# Shaping a nanobody against a HEPN domain protein

Our target is a HEPN domain-containing protein from Nostocales: MAIPFTDREMEKAWSQNLCAYKNSQETSRTNAHRLLLFYAVECGLKAILMKRKGHKRSDSCTDISECQHNINKLLDCLGAGGSLNLPEIFISEVFDTRNNKEERKLNSGQINQMWRYGGKVISIVTQKQKASDEDIENKLLAISKWIMGEIERL

Our starting binder is this nanobody: QVQLVESGGGSVQAGGSLRLSCAASGYSISNYLMAWFRQAPGKGDERVAVIGGPGKFKNYADSVKGRFTISQDNAKNTVYLQMNSLKPEDTALYYCASEDLFTRPIGYYNWGQGTQVTVSS

Predicted structure:
Amino acid sequence: MAIPFTDREMEKAWSQNLCAYKNSQETSRTNAHRLLLFYAVECGLKAILMKRKGHKRSDSCTDISECQHNINKLLDCLGAGGSLNLPEIFISEVFDTRNNKEERKLNSGQINQMWRYGGKVISIVTQKQKASDEDIENKLLAISKWIMGEIERL
Amino acid sequence: QVQLVESGGGSVQAGGSLRLSCAASGYSISNYLMAWFRQAPGKGDERVAVIGGPGKFKNYADSVKGRFTISQDNAKNTVYLQMNSLKPEDTALYYCASEDLFTRPIGYYNWGQGTQVTVSS
Repeated sequence: MAIPFTDREMEKAWSQNLCAYKNSQETSRTNAHRLLLFYAVECGLKAILMKRKGHKRSDSCTDISECQHNINKLLDCLGAGGSLNLPEIFISEVFDTRNNKEERKLNSGQINQMWRYGGKVISIVTQKQKASDEDIENKLLAISKWIMGEIERL
Repeated sequence: QVQLVESGGGSVQAGGSLRLSCAASGYSISNYLMAWFRQAPGKGDERVAVIGGPGKFKNYADSVKGRFTISQDNAKNTVYLQMNSLKPEDTALYYCASEDLFTRPIGYYNWGQGTQVTVSS
């Protein structure tokens, strides 16, 4: 049973988390700071979705329960276009019980889990192109710009 | 030739009000995170208010919530800080700064020279 939050609470969380992220410095930025950006984007997308559908409570919006933390699903529900989608990524390898390397592949709904538990981006899945946490941050910032524009139109 | 010029400072009795202005030139403030900072004697800098995008993204330090209001006029390329219910501890050099709103943070890029606010008891 999910705890309901209002559309105004989602929008407030969007601004508070983005502002906190903007207080970080490149030389001292950690995954905790990157999580603030992720949550800002998630809350901003959910705020737009609730406001467009006229839902004042998150538990009244079935799209929110279906999309959960998946940024690409939220973008698709909002018709944002594919150019904003986050890529699937590989993070740092781990070793299994037999001391063999294990690749770990993540989608857009698992980025918060990655940064929560100290994971690090090593590549995007497509062609295993080398990538970094900063590349994912830049994509989330592009989504943030889109969110700001959408909120201003509501 | 990017510039930020603050104005509107001065002396006021406790409980009074002042309105600060930060006029920007050389770029459009609507694409930037604009902030007001203050530096009180013997203390470090405090970011008191921020405004971003075309004006809906706002945040305040706890020390000024309910008393200060940040706003912007995009046509005049100017950010304002309305300061009400002023207290002696609000005495400081107030200055504005800007940072690109949608890049990774590297620190505020442009700084004004500031305007003095003095609140007497």

The site is mostly helical. One side includes target Cys19, Lys22 and Asn23, followed by a loop carrying Arg29, and the other runs from Glu134 to Glu152. Numbering is sequential along each chain, with no antibody scheme. Every structure and outcome here is a model's prediction, untested by experiment. We compare each design with the parent, the best design so far.

## CDR2 and CDR3 at the later helix

We begin with K56R. Binder Lys56, in CDR2, rests against target Glu152 and makes a backbone hydrogen bond to it. The mutation is expected to hurt, and the model cannot place the binder reliably. Arginine keeps the charge, so the old contacts offer no clear explanation.

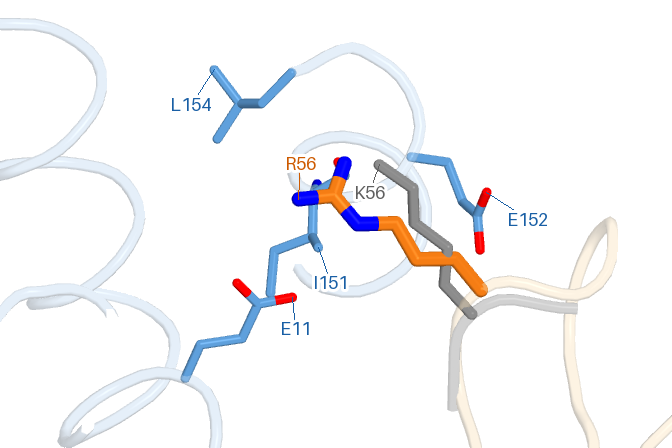
K56R near target Glu11, Ile151, Glu152 and Leu154, with the old side chain gray, the new one orange and target residues blue. These views use one predicted model apiece and draw its polar contacts as dashes; the text counts only contacts that most of the models share.

Next is F102R, in CDR3, where the phenylalanine lies against target Ser144, Lys145 and Met148. This design comes out behind in the prediction, with an uncertain binding mode. A charged side chain probably suits this largely nonpolar contact poorly, especially beside a lysine.

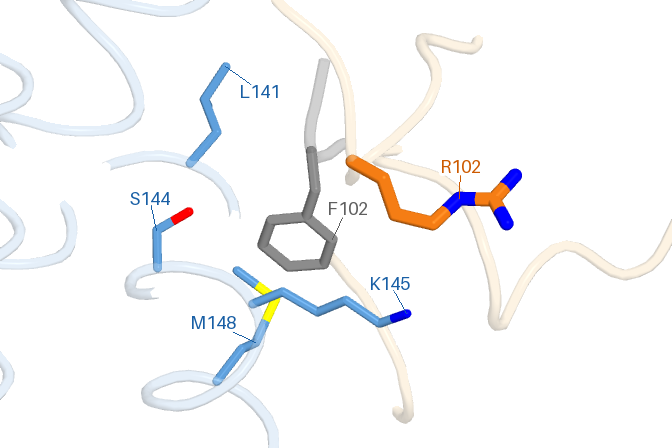
F102R with target Leu141, Ser144, Lys145 and Met148.

Now R104D reverses a charge. Binder Arg104 touches target Glu134, Glu137 and Leu141, hydrogen-bonds to Asn138, and sits against the like-charged Arg29. The result is a predicted loss, without a dependable pose. Aspartate removes the repulsion from Arg29 but may introduce a worse one with the glutamates.

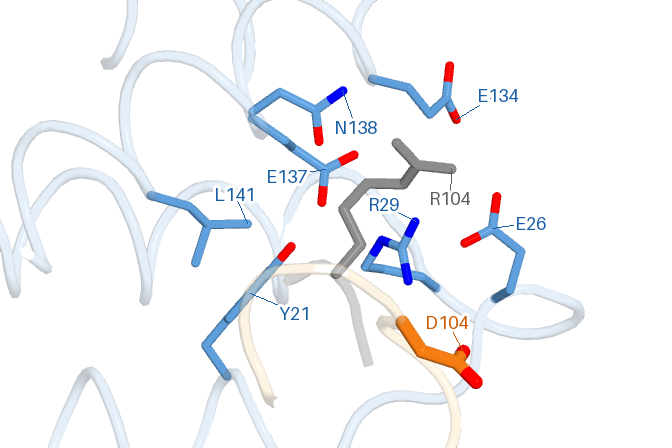
R104D laid onto the parent's pose, with target Arg29, Glu134, Glu137, Asn138 and Leu141.

T103S removes a methyl group from a CDR3 residue that makes a backbone hydrogen bond to target Lys22. The prediction is essentially unchanged, so we keep the parent. Serine preserves the bond, and binder Pro105 picks up target Arg29. The methyl seems to matter little in this parent.

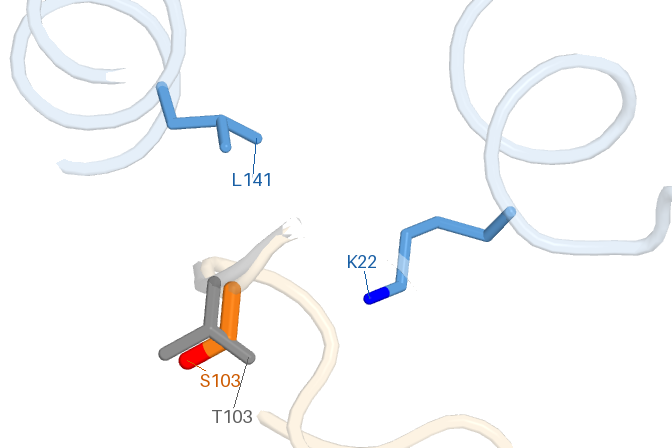
T103S with target Lys22 and Leu141.

With R104K, we replace the arginine lying among target Arg29, Glu134, Glu137, Asn138 and Leu141. The design comes out level, and the parent stays. Lysine only grazes target Lys22 and Leu141, and binder Pro105 leaves Tyr21 and Lys22. Set beside the aspartate, this suggests that charge matters more here than the exact contacts.

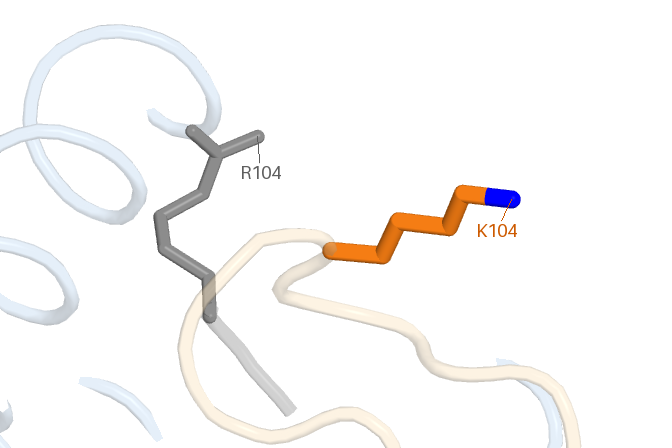
R104K, with the parent laid onto the new pose and no target residue close enough to draw.

## CDR1 and the surroundings of target Lys22

S30R changes a CDR1 serine that has no consistent contact with the target. It brings a predicted gain and becomes the parent. The arginine merely brushes target Met148, but the binder shifts: Pro105 gains target Arg29, while Pro54 leaves Glu152 and Phe57 leaves Ser15. The benefit may lie in that repositioning, since the new contact explains little.

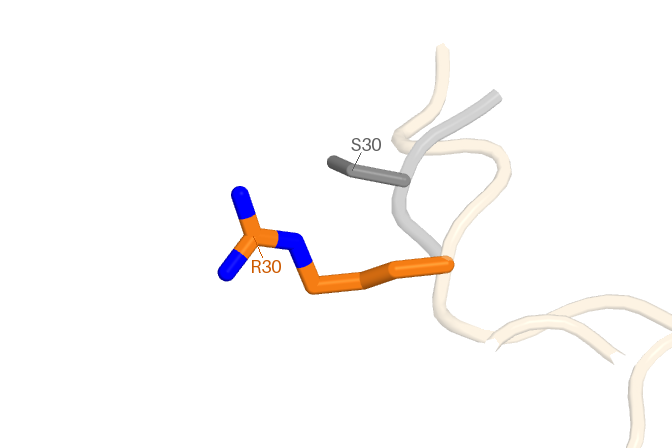
S30R, with no target residue close enough to draw.

Then comes P105K. This CDR3 proline sits against target Tyr21, Lys22 and Arg29. The design comes out far ahead in the prediction, and we carry it forward. Lys105 makes a backbone hydrogen bond to target Lys22. Elsewhere, binder Lys56 gains a backbone bond to Gln16, Phe57 reaches Ala20, and Leu101 reaches Cys19. Proline restricts the backbone and lacks an amide hydrogen, so replacing it may let the loop settle differently.

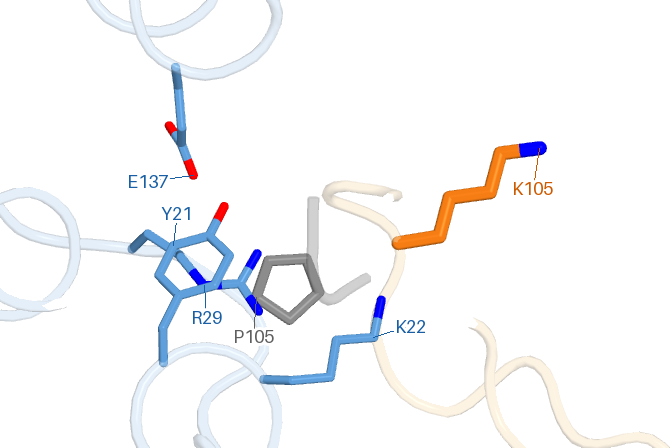
P105K with target Tyr21, Lys22, Arg29 and Glu137.

R30S/L33Y changes CDR1 twice. In the current parent, Arg30 forms a salt bridge with target Glu152, and Leu33 lies against Cys19, Lys22 and Asn23. We get a large predicted loss. Neither new residue holds a contact, the pose moves, and binder Arg47 and Lys56 lose their bonds to target Asn23 and Gln16. The missing salt bridge, the bulkier tyrosine or both could be responsible.

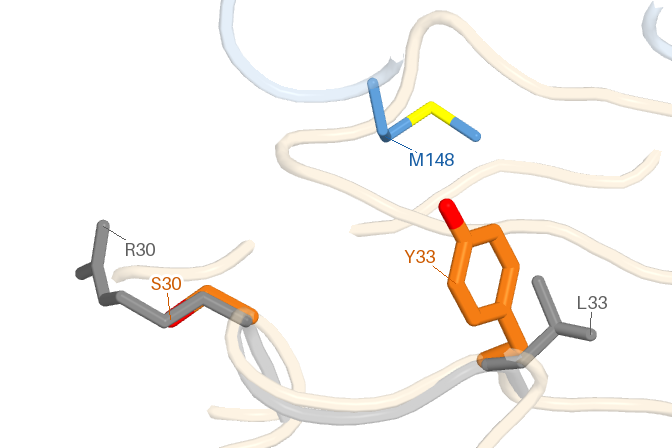
R30S/L33Y, with the parent laid onto the new pose and target Met148 drawn.

## The binder's central contacts

F57H/F102L replaces two phenylalanines. Binder Phe57 now covers target Cys19, Ala20 and Asn23, while Phe102 covers Leu18, Ser144, Lys145 and Met148. Together the mutations are expected to hurt badly, and no trustworthy pose emerges. Both reduce nonpolar surface, though this pair cannot tell us which matters more.

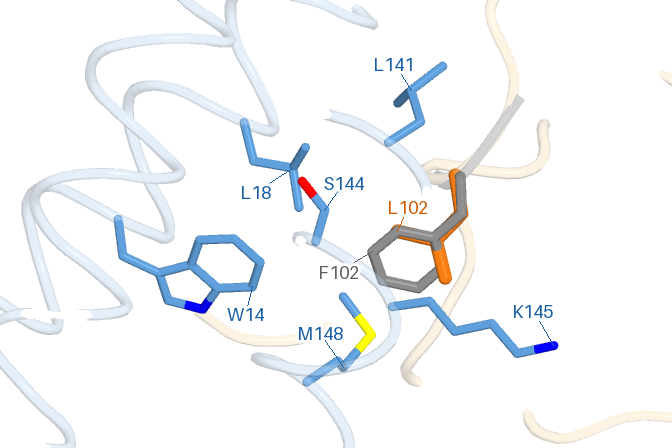
F102L with target Trp14, Leu18, Leu141, Ser144, Lys145 and Met148.

In V50Q/K105W, the CDR2 valine only skims target Asn23, and the lysine has its backbone bond to Lys22. The design comes out behind in the prediction. Gln50 adds a hydrogen bond to Asn23 and Trp105 keeps the backbone bond, but binder Leu33 loses Lys22 and Asn23, and Lys56 loses its bond to Gln16. Either larger side chain might disturb the fit.

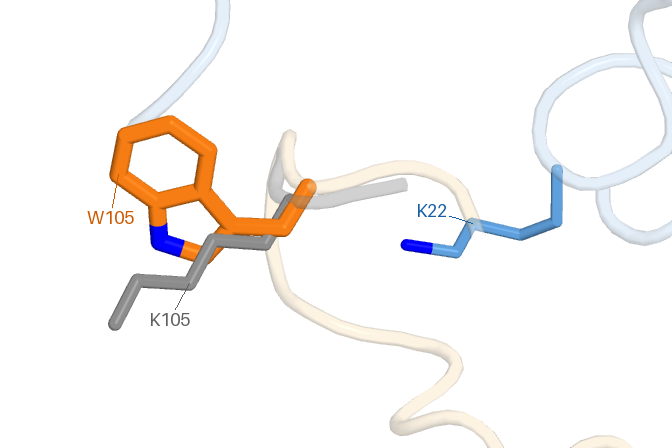
K105W with target Lys22.

F57S/E99R alters the ring on target Cys19, Ala20 and Asn23, along with a CDR3 glutamate that touches Lys22. The predicted loss is large, and the binder's placement is unreliable. Serine gives up the ring's surface, and arginine puts positive charge near a lysine. Either could be costly.

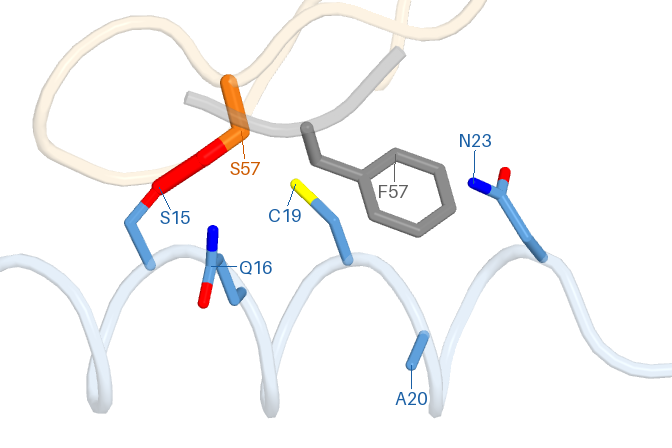
F57S with target Ser15, Gln16, Cys19, Ala20 and Asn23.

F102W enlarges the ring that meets target Leu18, Ser144, Lys145 and Met148. This is expected to hurt. Tryptophan keeps those partners, yet binder Lys56 loses its bond to Gln16, Phe57 leaves Ala20, and Leu101 leaves Leu18. The extra bulk may nudge the rest of the binder out of place.

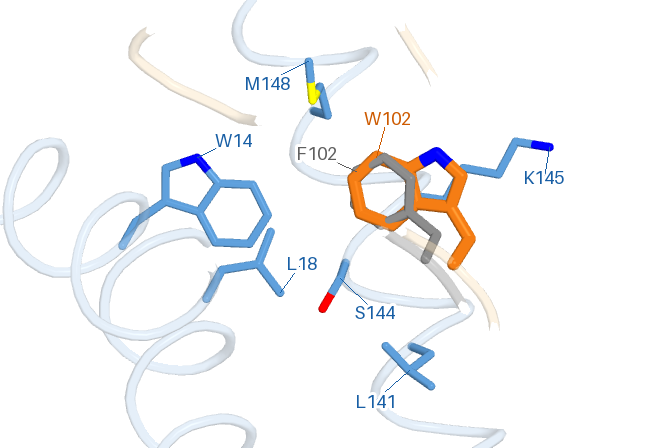
F102W with target Trp14, Leu18, Leu141, Ser144, Lys145 and Met148.

Now we take F57H alone, again at the ring on target Cys19, Ala20 and Asn23. It falls far behind in the prediction. Histidine touches Gln16 and Cys19, and binder Pro54 gains Trp14, Ser15 and Leu18, but Leu33 and Arg47 both lose Asn23. A smaller, more polar ring seems unable to anchor this patch, and that could be enough to explain the F57H/F102L result.

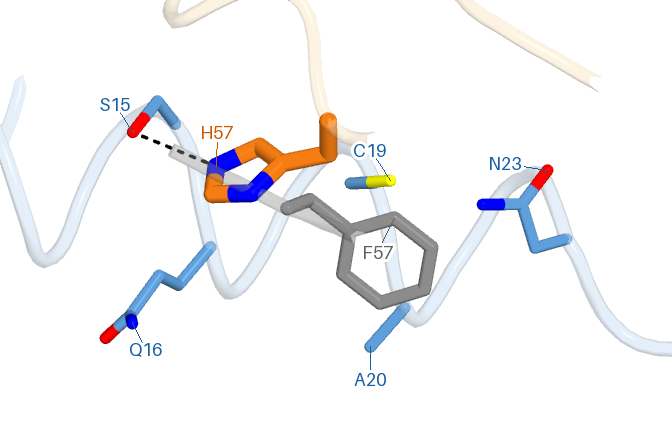
F57H with target Ser15, Gln16, Cys19, Ala20 and Asn23.

## The target loop and the early helix

I106L rearranges a CDR3 side chain resting on target Thr27 and Arg29. The outcome is a predicted loss. Leucine keeps both partners and adds Ser28, while binder Phe57 gains Gln16, so the contacts do not explain it. Perhaps isoleucine's branching near the backbone helps shape CDR3.

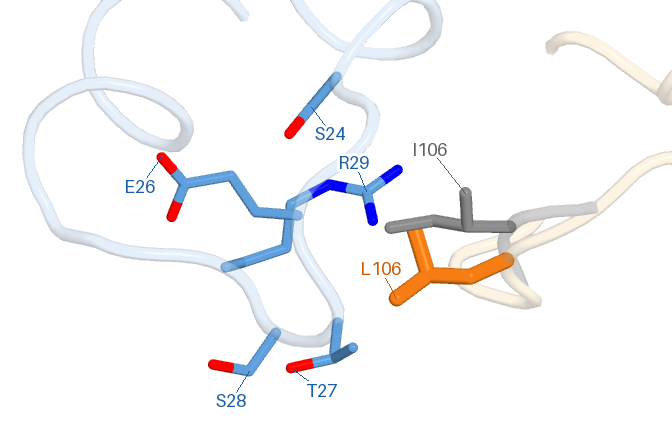
I106L with target Ser24, Glu26, Thr27, Ser28 and Arg29.

Consider L33I/T103S. Binder Leu33 touches target Cys19, Lys22 and Asn23, and Thr103 now hydrogen-bonds to Lys22 through its side chain as well as its backbone. The pair is expected to hurt considerably. Ile33 loses Asn23, Ser103 keeps only the backbone bond, and binder Phe57 slips off Ala20 and Asn23. T103S was neutral earlier, which points toward L33I, but that was in a different parent.

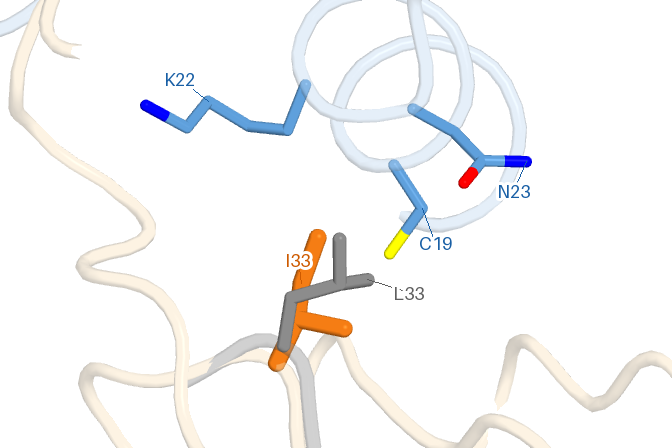
L33I with target Cys19, Lys22 and Asn23.

In K56Y/G107N, the lysine touches target Ser15 and makes its backbone bond to Gln16, while the CDR3 glycine has no lasting contact. This design comes out ahead in the prediction and becomes the parent. Tyr56 keeps both interactions and also lies against target Lys12. Asn107 just grazes Ser24, and binder Ile106 leaves Thr27. A neutral ring may suit Lys12 better than another positive charge does, but we cannot divide the credit between the mutations.

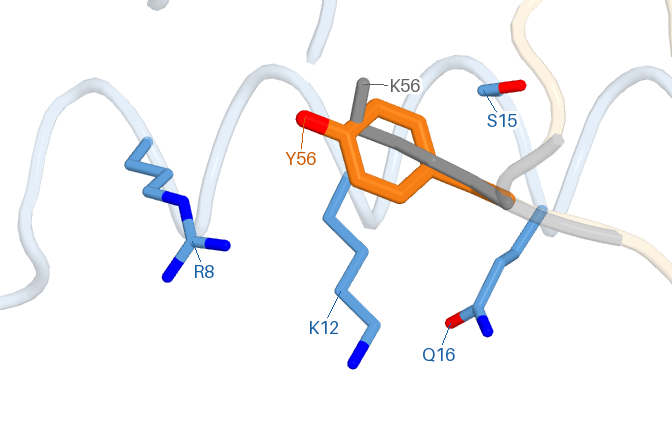
K56Y with target Arg8, Lys12, Ser15 and Gln16.

F102Y/I106D adds polarity at two positions: Phe102, on target Leu18, Ser144, Lys145 and Met148, and Ile106, on Ser28 and Arg29. The prediction is a loss. Asp106 forms a salt bridge with Arg29 and a hydrogen bond to the Glu26 backbone, and binder Glu99 and Arg104 gain salt bridges to Lys22 and Glu26. Tyr102, however, loses Leu18. The new polar pairs may not repay the lost packing and the cost of shedding water.

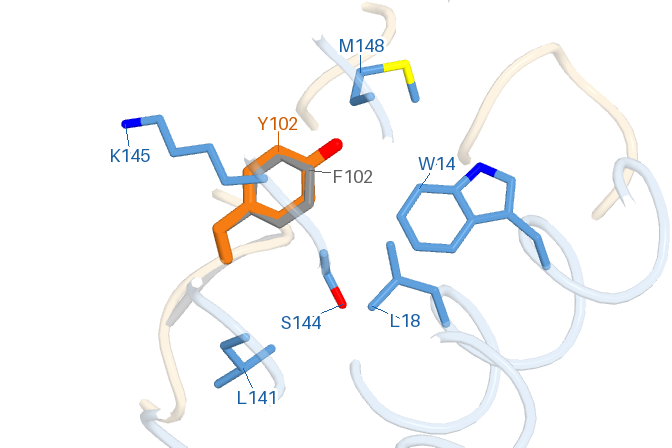
F102Y with target Trp14, Leu18, Leu141, Ser144, Lys145 and Met148.

## What this target asks of a binder

The best design carries S30R/K56Y/P105K/G107N. It comes out far ahead of the start in the prediction, with a confidently modelled interface.

Its sequence is: QVQLVESGGGSVQAGGSLRLSCAASGYSIRNYLMAWFRQAPGKGDERVAVIGGPGYFKNYADSVKGRFTISQDNAKNTVYLQMNSLKPEDTALYYCASEDLFTRKINYYNWGQGTQVTVSS

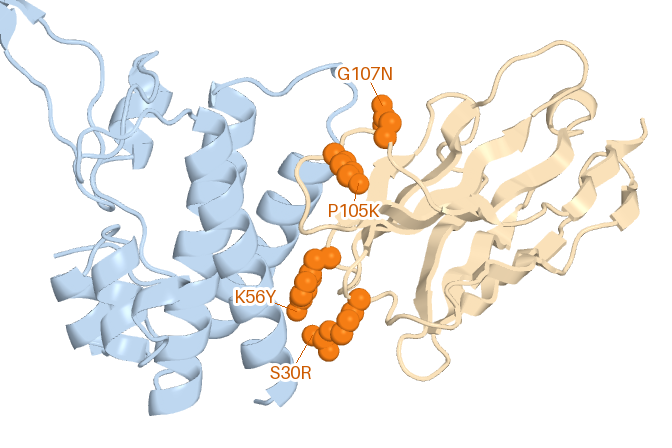
The final complex, with the target pale blue, the binder pale orange and the side chains that differ from the start as orange spheres.

The predictions favor a closely fitted, nonpolar center. Binder Leu33 and Phe57 cover the patch around target Cys19 and Asn23, with Leu101 alongside and framework Arg47 bonding to Asn23. Binder Phe102 spans target Leu18 and the Ser144 to Met148 surface, and every design that replaces it falls behind.

Target Lys22 is the polar hub, making hydrogen bonds with the binder's backbone at Asp100, Thr103 and Lys105. At position 105, lysine is strongly favored over proline. Position 104 accepts arginine or, in the starting design, lysine, but fares poorly with aspartate near target Glu134 and Glu137.

At the edges, the predictions favor binder Arg30 near target Glu152, Ile106 against the loop, and Tyr56 by Lys12 and Ser15, the last supported only together with Asn107. They argue against smaller, more polar residues at 57 and against added bulk or charge at 102. Extra contacts alone are a poor guide, because several designs gain a hydrogen bond or salt bridge and still come out behind.